# Single substitutions in a minibinder against a DUF3870 domain-containing protein

The target was a DUF3870 domain-containing protein from the Terrabacteria group.

Target sequence: MNQGETVYIIGESRTNLDNAITKVYGTFYIAFEIIPETEEIIEVDCSRTLELTKDFIRRLFIGKKFVTDAEQIEAEVKRRYYGSSTKAIIVAYRDALKRFKKIKESNT

Starting minibinder sequence: SLRFEAYKAYIKATLEYLLDKTIKQGRVEDEEIKSLFEQIAENAEDLENEDLSDEERERIFQKIFDLMAEIDRLLN

In silico complex, binder last:
Amino acid sequence: MNQGETVYIIGESRTNLDNAITKVYGTFYIAFEIIPETEEIIEVDCSRTLELTKDFIRRLFIGKKFVTDAEQIEAEVKRRYYGSSTKAIIVAYRDALKRFKKIKESNT
Amino acid sequence: SLRFEAYKAYIKATLEYLLDKTIKQGRVEDEEIKSLFEQIAENAEDLENEDLSDEERERIFQKIFDLMAEIDRLLN
Repeated sequence: MNQGETVYIIGESRTNLDNAITKVYGTFYIAFEIIPETEEIIEVDCSRTLELTKDFIRRLFIGKKFVTDAEQIEAEVKRRYYGSSTKAIIVAYRDALKRFKKIKESNT
Repeated sequence: SLRFEAYKAYIKATLEYLLDKTIKQGRVEDEEIKSLFEQIAENAEDLENEDLSDEERERIFQKIFDLMAEIDRLLN
């Protein structure tokens, strides 16, 4: 119950069909550090190798409100990210949102 | 549905073959090949959508087949 503390939430994307791929390359995930009271995303990291890619993904999320801005964030990903990972970013983000919402529901 | 299960079995076996070949050639960090595998993984995620029509599933499977063929071409 410490106000102002952050929480750490990971979202992942994977399927059984691509198990061989994840065995070699790992699962794609995005890690978020957020302030739960304000929803502010203060840190982001992900399981990509290229620093430019990691930095760009960070810029899509940092400073946004984790739940409130979800539609805006997904639209920006689709509009601005032109790589093979666009769907994986959105899936991983939605997975993280699901985990956060379940935590909020358990507190009521 | 038997057709789609056969597709999945083929894809799993083919991905194991292509990844083994990629490893043996020392090309795991080849950006073009890595990107193609990532696209396959992305399309495989789309198959998890239970609301897909058979036509939509067929198109996704065809995309995966095309991507695997491209990797095979690059590795030869």

All structures and binding outcomes described here were predictions drawn from computed models, and none was measured.

## 1. E38→F

In essence, E38→F pushed predicted binding upward, and the variant became the working design. In helix 2 of the binder, glutamate had hydrogen-bonded to target S84. Phenylalanine gave up that bond and lay against target Y25 and R48. Nearby, binder E45 shifted from target T15 to K87, while binder E48 gained a hydrogen bond to T15. An aromatic ring can pack well against both tyrosine and arginine, which plausibly outweighed the lost polar contact.

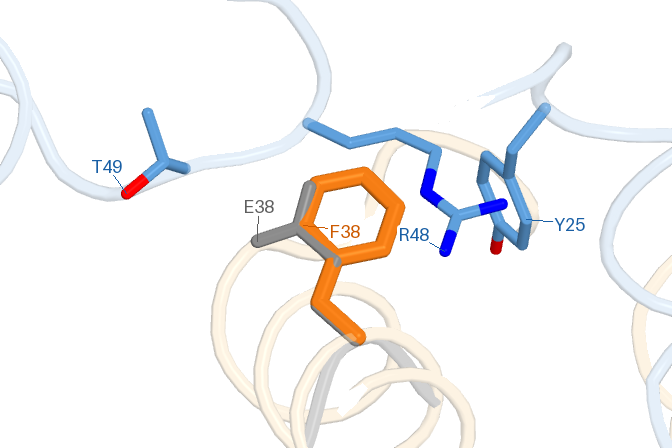
E38→F beside target Y25, R48 and T49, with the old binder laid onto the new pose, the old side chain in gray, the new one in orange and target residues in blue. In every panel, a dashed line is a polar contact in that particular model; the text counts only contacts that most of the models share.

## 2. L19→V

The finding for L19→V was that modelled binding held steady, and the working design kept leucine. From binder helix 1, L19 had reached target A20, I21, V24 and Y25, whereas the shorter valine met only A20 and V24. The lost contacts apparently mattered little, perhaps because binder F37 also covered I21 and Y25.

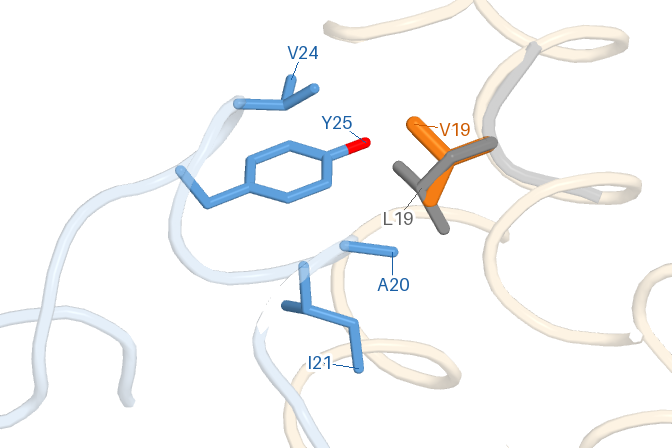
L19→V with target A20, I21, V24 and Y25.

## 3. E45→L

E45→L was predicted to favor complex formation and was carried forward. The helix 2 glutamate had hydrogen-bonded to target S13 and rested against K87 and A88. Leucine made packing contacts with all of these and with T15. Binder E42 also gained hydrogen bonds to the backbone of target K87 and A88, although binder A41 lost contact with target I21 and binder E48 lost its bond to target T15. The site probably suited a nonpolar side chain better than a carboxylate, which is costly to withdraw from water.

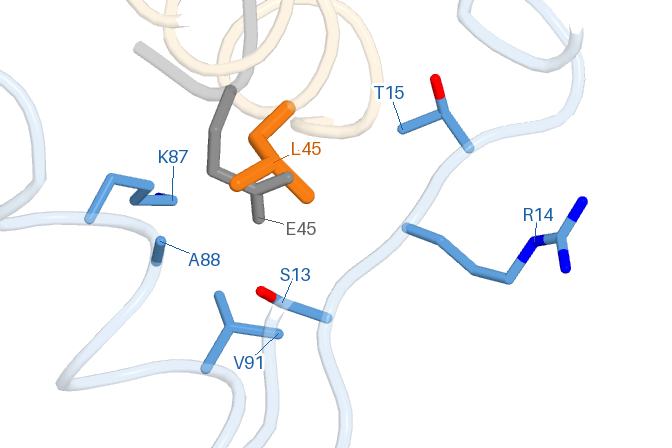
E45→L among target S13, R14, T15, K87, A88 and V91.

## 4. E42→D

The predicted consequence of E42→D was strengthened binding, and the substitution joined the working design. Glutamate at this helix 2 position had contacted target S84, S85, K87 and A88, with hydrogen bonds to the backbone of K87 and A88. Aspartate packed only against S85 and K87, but kept those bonds and added one to the backbone of T86.

Target T86, K87 and A88 lay at the start of a helix, where backbone amide groups lack their usual partners. The shorter side chain may have placed its carboxylate more favorably to cap that helix end.

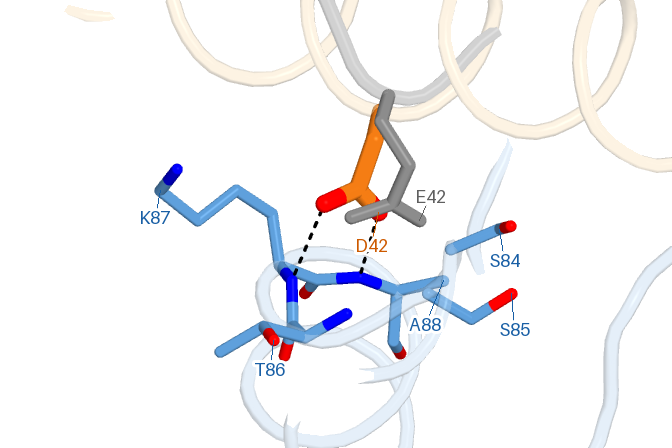
E42→D with target S84, S85, T86, K87 and A88.

## 5. F37→Y

In the F37→Y variant, the modelled interaction with the target was preserved, and the working design stayed as it was. Either ring, projecting from helix 2, sat against target I21 and Y25. The added hydroxyl found no hydrogen-bond partner on the target, and binder L19 lost contact with target Y25. The ring common to both residues seemed to supply what mattered here.

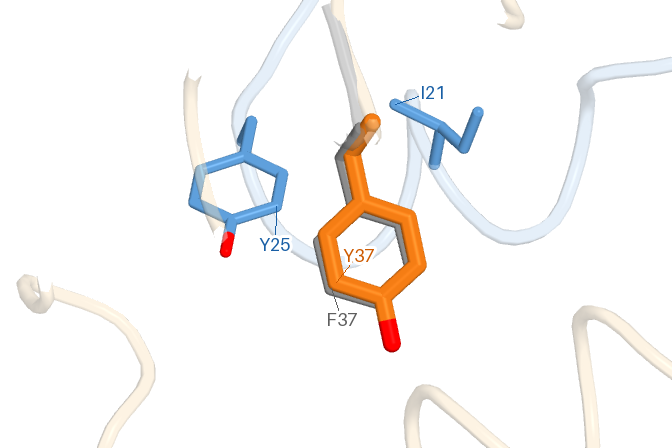
F37→Y next to target I21 and Y25.

## 6. D42→L

Put simply, D42→L pushed predicted binding sharply downward, and aspartate was retained. Leucine touched only target S85, giving up the packing against K87 and the hydrogen bonds to the backbone of T86, K87 and A88. Binder Q39 also parted from target S84. Although leucine resembles aspartate in its branching, its side chain cannot accept hydrogen bonds, so it presumably left the target helix uncapped.

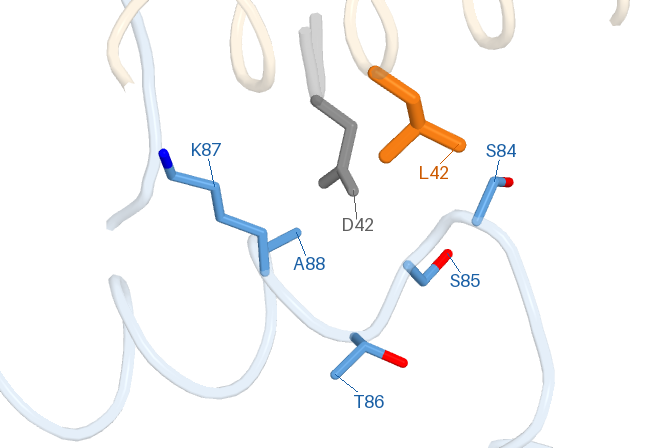
D42→L alongside target S84 through A88.

## 7. L45→V

L45→V was predicted to strongly disfavor complex formation and was not adopted. In the working design, L45 spanned target S13, R14 and T15 on one side and K87, A88 and V91 on the other. Valine reached only K87 and A88.

Binder D42 also lost its packing against target K87 and its bonds to the T86 and K87 backbone. It gained a hydrogen bond to target S85, and binder A41 regained target I21, but these did not compensate. Leucine's length probably served both to bridge the two target segments and to keep the neighboring aspartate seated.

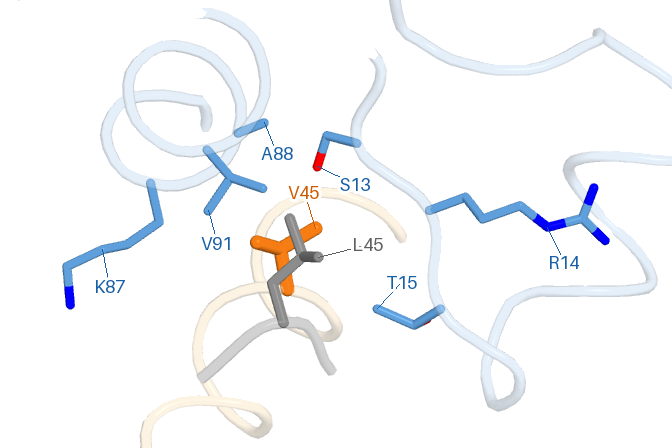
L45→V with target S13, R14, T15, K87, A88 and V91.

## 8. L15→F

The computed consequence of L15→F was greatly weakened binding, so the working design kept leucine. This helix 1 residue had rested on target I21. Phenylalanine extended to target L17 and A20 as well, and binder I23 gained contact with target V24. However, binder K8 and K12 both lost target L17, and binder L19 lost target Y25. The larger ring may have displaced helix 1, making its own contacts at the expense of its neighbors' fit.

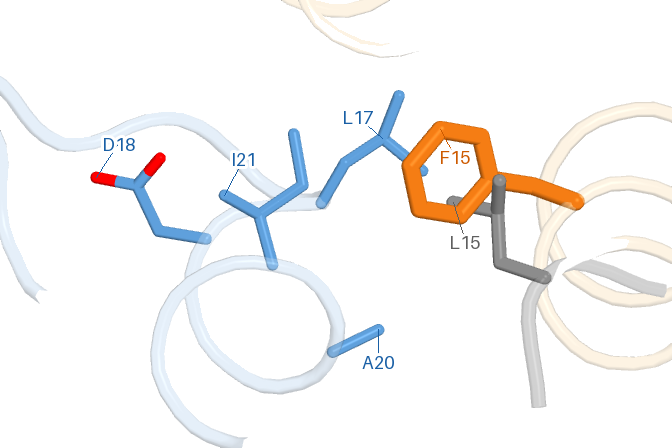
L15→F near target L17, D18, A20 and I21.

## 9. D42→I

In the D42→I variant, the predicted interaction with the target was severely weakened, and the substitution was dropped. Isoleucine lay against target S84 and S85 but made none of aspartate's bonds to the T86, K87 and A88 backbone. Binder Q39 again lost target S84. As with leucine, nonpolar contact with the target loop appeared to be a poor replacement for capping the adjoining helix.

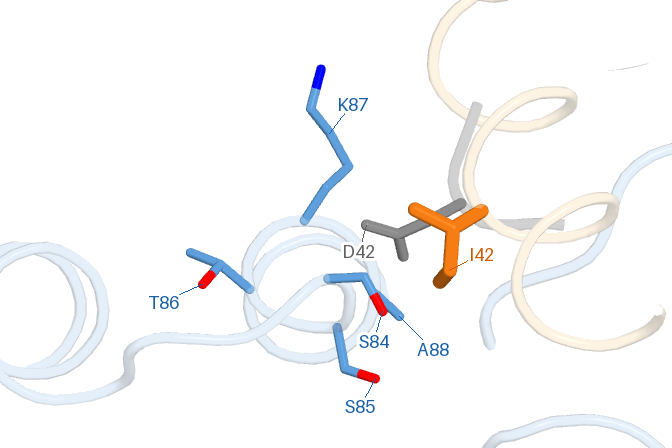
D42→I beside target S84 through A88.

## 10. N49→D

Overall, N49→D moved predicted binding upward, and it entered the working design. Asparagine, in the binder loop after helix 2, had made no consistent contact with the target. Aspartate formed a salt bridge with target K87, a lysine that also paired with binder D46. Because the two side chains are nearly the same size, the gain most plausibly came from the added negative charge.

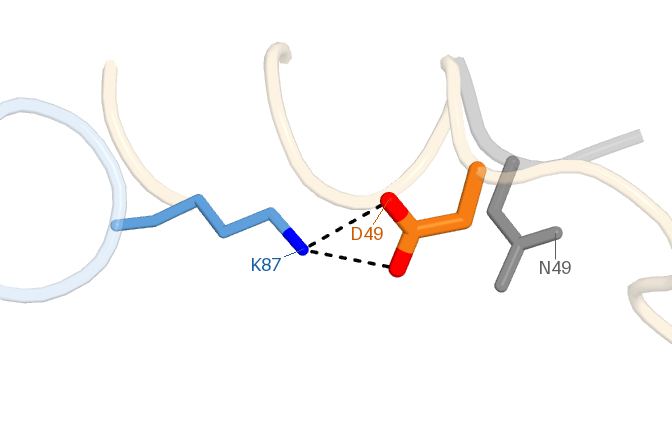
N49→D with target K87.

## 11. A44→Y

The result for A44→Y was that modelled binding deteriorated severely, and alanine stayed. The helix 2 alanine had sat against target L17, and tyrosine contacted both T15 and L17. Around it, binder L15 switched from target I21 to L17, binder K8 lost L17, and binder S35 lost a hydrogen bond to target S84. These changes across both binder helices suggested that the ring could not be accommodated without disturbing the wider interface.

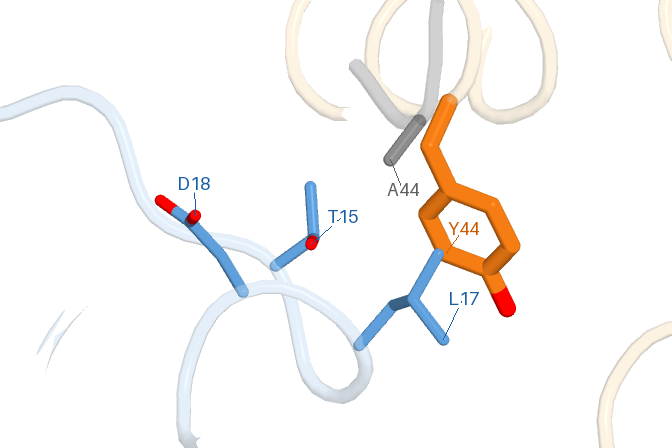
A44→Y beside target T15, L17 and D18.

## 12. K8→L

K8→L was predicted to leave complex formation essentially unaffected and was not carried forward. Lysine and leucine at this helix 1 position both leaned on target L17, and the only other change was a lost contact between binder L45 and target R14. The aliphatic part of lysine probably already provided what leucine could offer.

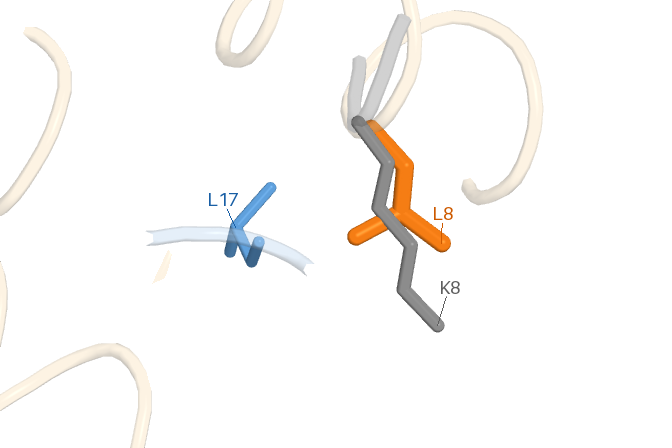
K8→L with target L17.

## 13. E31→W

The expected consequence of E31→W was preserved binding, and the working design was unchanged. Glutamate, early in helix 2, had only grazed target L50, and tryptophan made no persistent contact with the target. The position seemed too peripheral for even a large aromatic side chain to contribute.

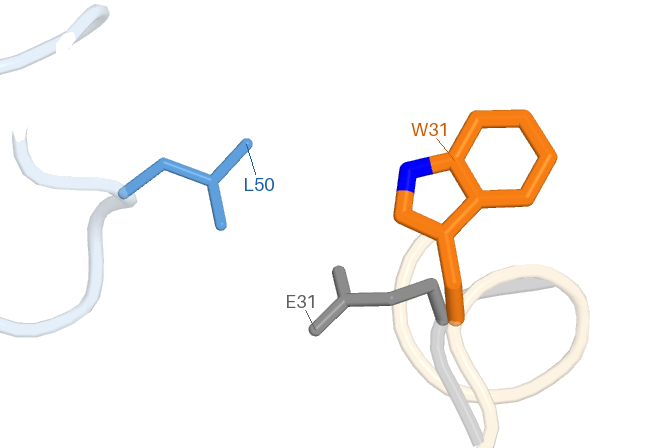
E31→W with target L50.

## 14. A44→D

In the A44→D variant, the computed interaction with the target was weakened, and alanine was again retained. Aspartate kept the contact with target L17, packed against T15, and hydrogen-bonded to T15 and the L17 backbone. It also brought its negative charge close to target D18, while binder L45 lost target R14. Charge repulsion and the cost of shedding water may have outweighed the new bonds. Together with the tyrosine trial, this pointed to a site suited to a small, uncharged residue.

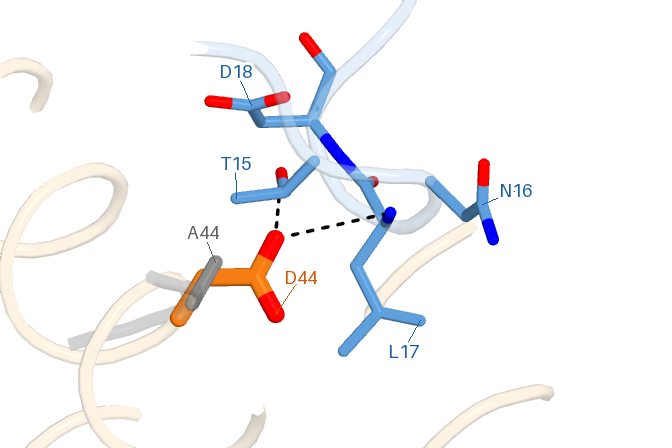
A44→D among target T15, N16, L17 and D18.

## 15. D42→A

In short, D42→A drove predicted binding steeply downward and was not kept. Alanine contacted only target S84, with no bonds to the T86, K87 and A88 backbone. Binder S35 and Q39 lost their contacts with target S84, and binder L45 lost target R14. Since a small nonpolar residue fared poorly, as the larger leucine and isoleucine had, the missing carboxylate was a likelier explanation than crowding.

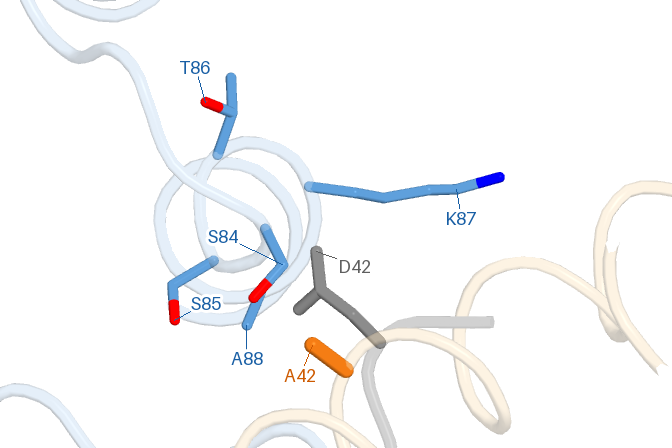
D42→A with target S84 through A88.

## 16. K8→H

The conclusion for K8→H was that predicted binding held steady, and lysine remained. Histidine maintained the contact with target L17, while binder L45 lost target R14, as it had with K8→L. The similar results for lysine, leucine and histidine suggested that this position depended little on charge or exact shape.

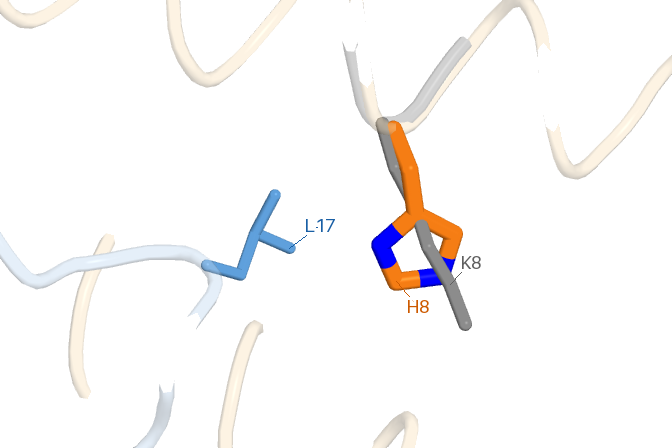
K8→H next to target L17.

## Final design and the preferences of the target

The best design overall was the one reached in trial 10, combining E38→F, E45→L, E42→D and N49→D. Its predicted binding was far better than that of the starting design, and its interface was modelled with confidence.

Final sequence: SLRFEAYKAYIKATLEYLLDKTIKQGRVEDEEIKSLFFQIADNALDLEDEDLSDEERERIFQKIFDLMAEIDRLLN

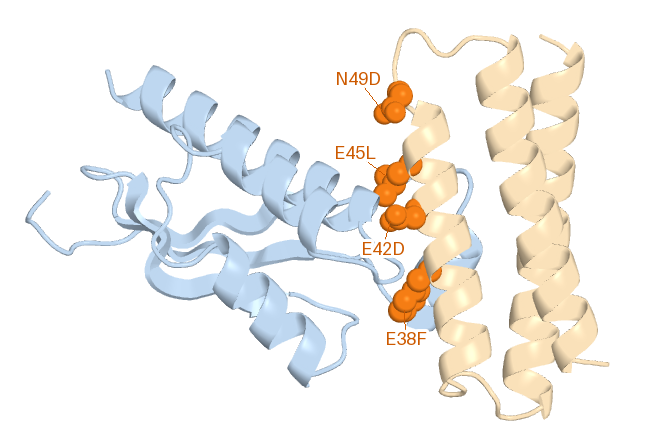
The whole final complex, with the target in pale blue, the binder in pale orange and the side chains that differ from the start as orange spheres.

The predictions favored a binder that covered the target's hydrophobic stretch of L17, A20, I21, V24 and Y25. Binder I11, L15, L19, V28, F37, I40 and A44 supplied much of this cover, and an aromatic ring at binder position 38 extended it across target Y25 and R48. Binder positions 8, 19 and 37 tolerated the substitutions tried, as did the peripheral position 31, but none of these brought a gain.

Around target T86, K87 and A88, the predicted preferences were more specific. Binder position 42 called for a carboxylate that could bond to the target backbone, with aspartate preferred to glutamate. Position 45 called for a nonpolar side chain with the reach of leucine, spanning from the target's S13–T15 loop to its K87–V91 helical segment. An aspartate at binder position 49 was favored alongside D46, both pairing with target K87.

The models argued against nonpolar residues at binder position 42, shortening L45 to valine, enlarging L15 to phenylalanine, and placing either bulk or negative charge at position 44. At positions 15 and 44, the replacements touched more of the target yet lowered predicted binding, so added contact alone was an unreliable guide to a better design.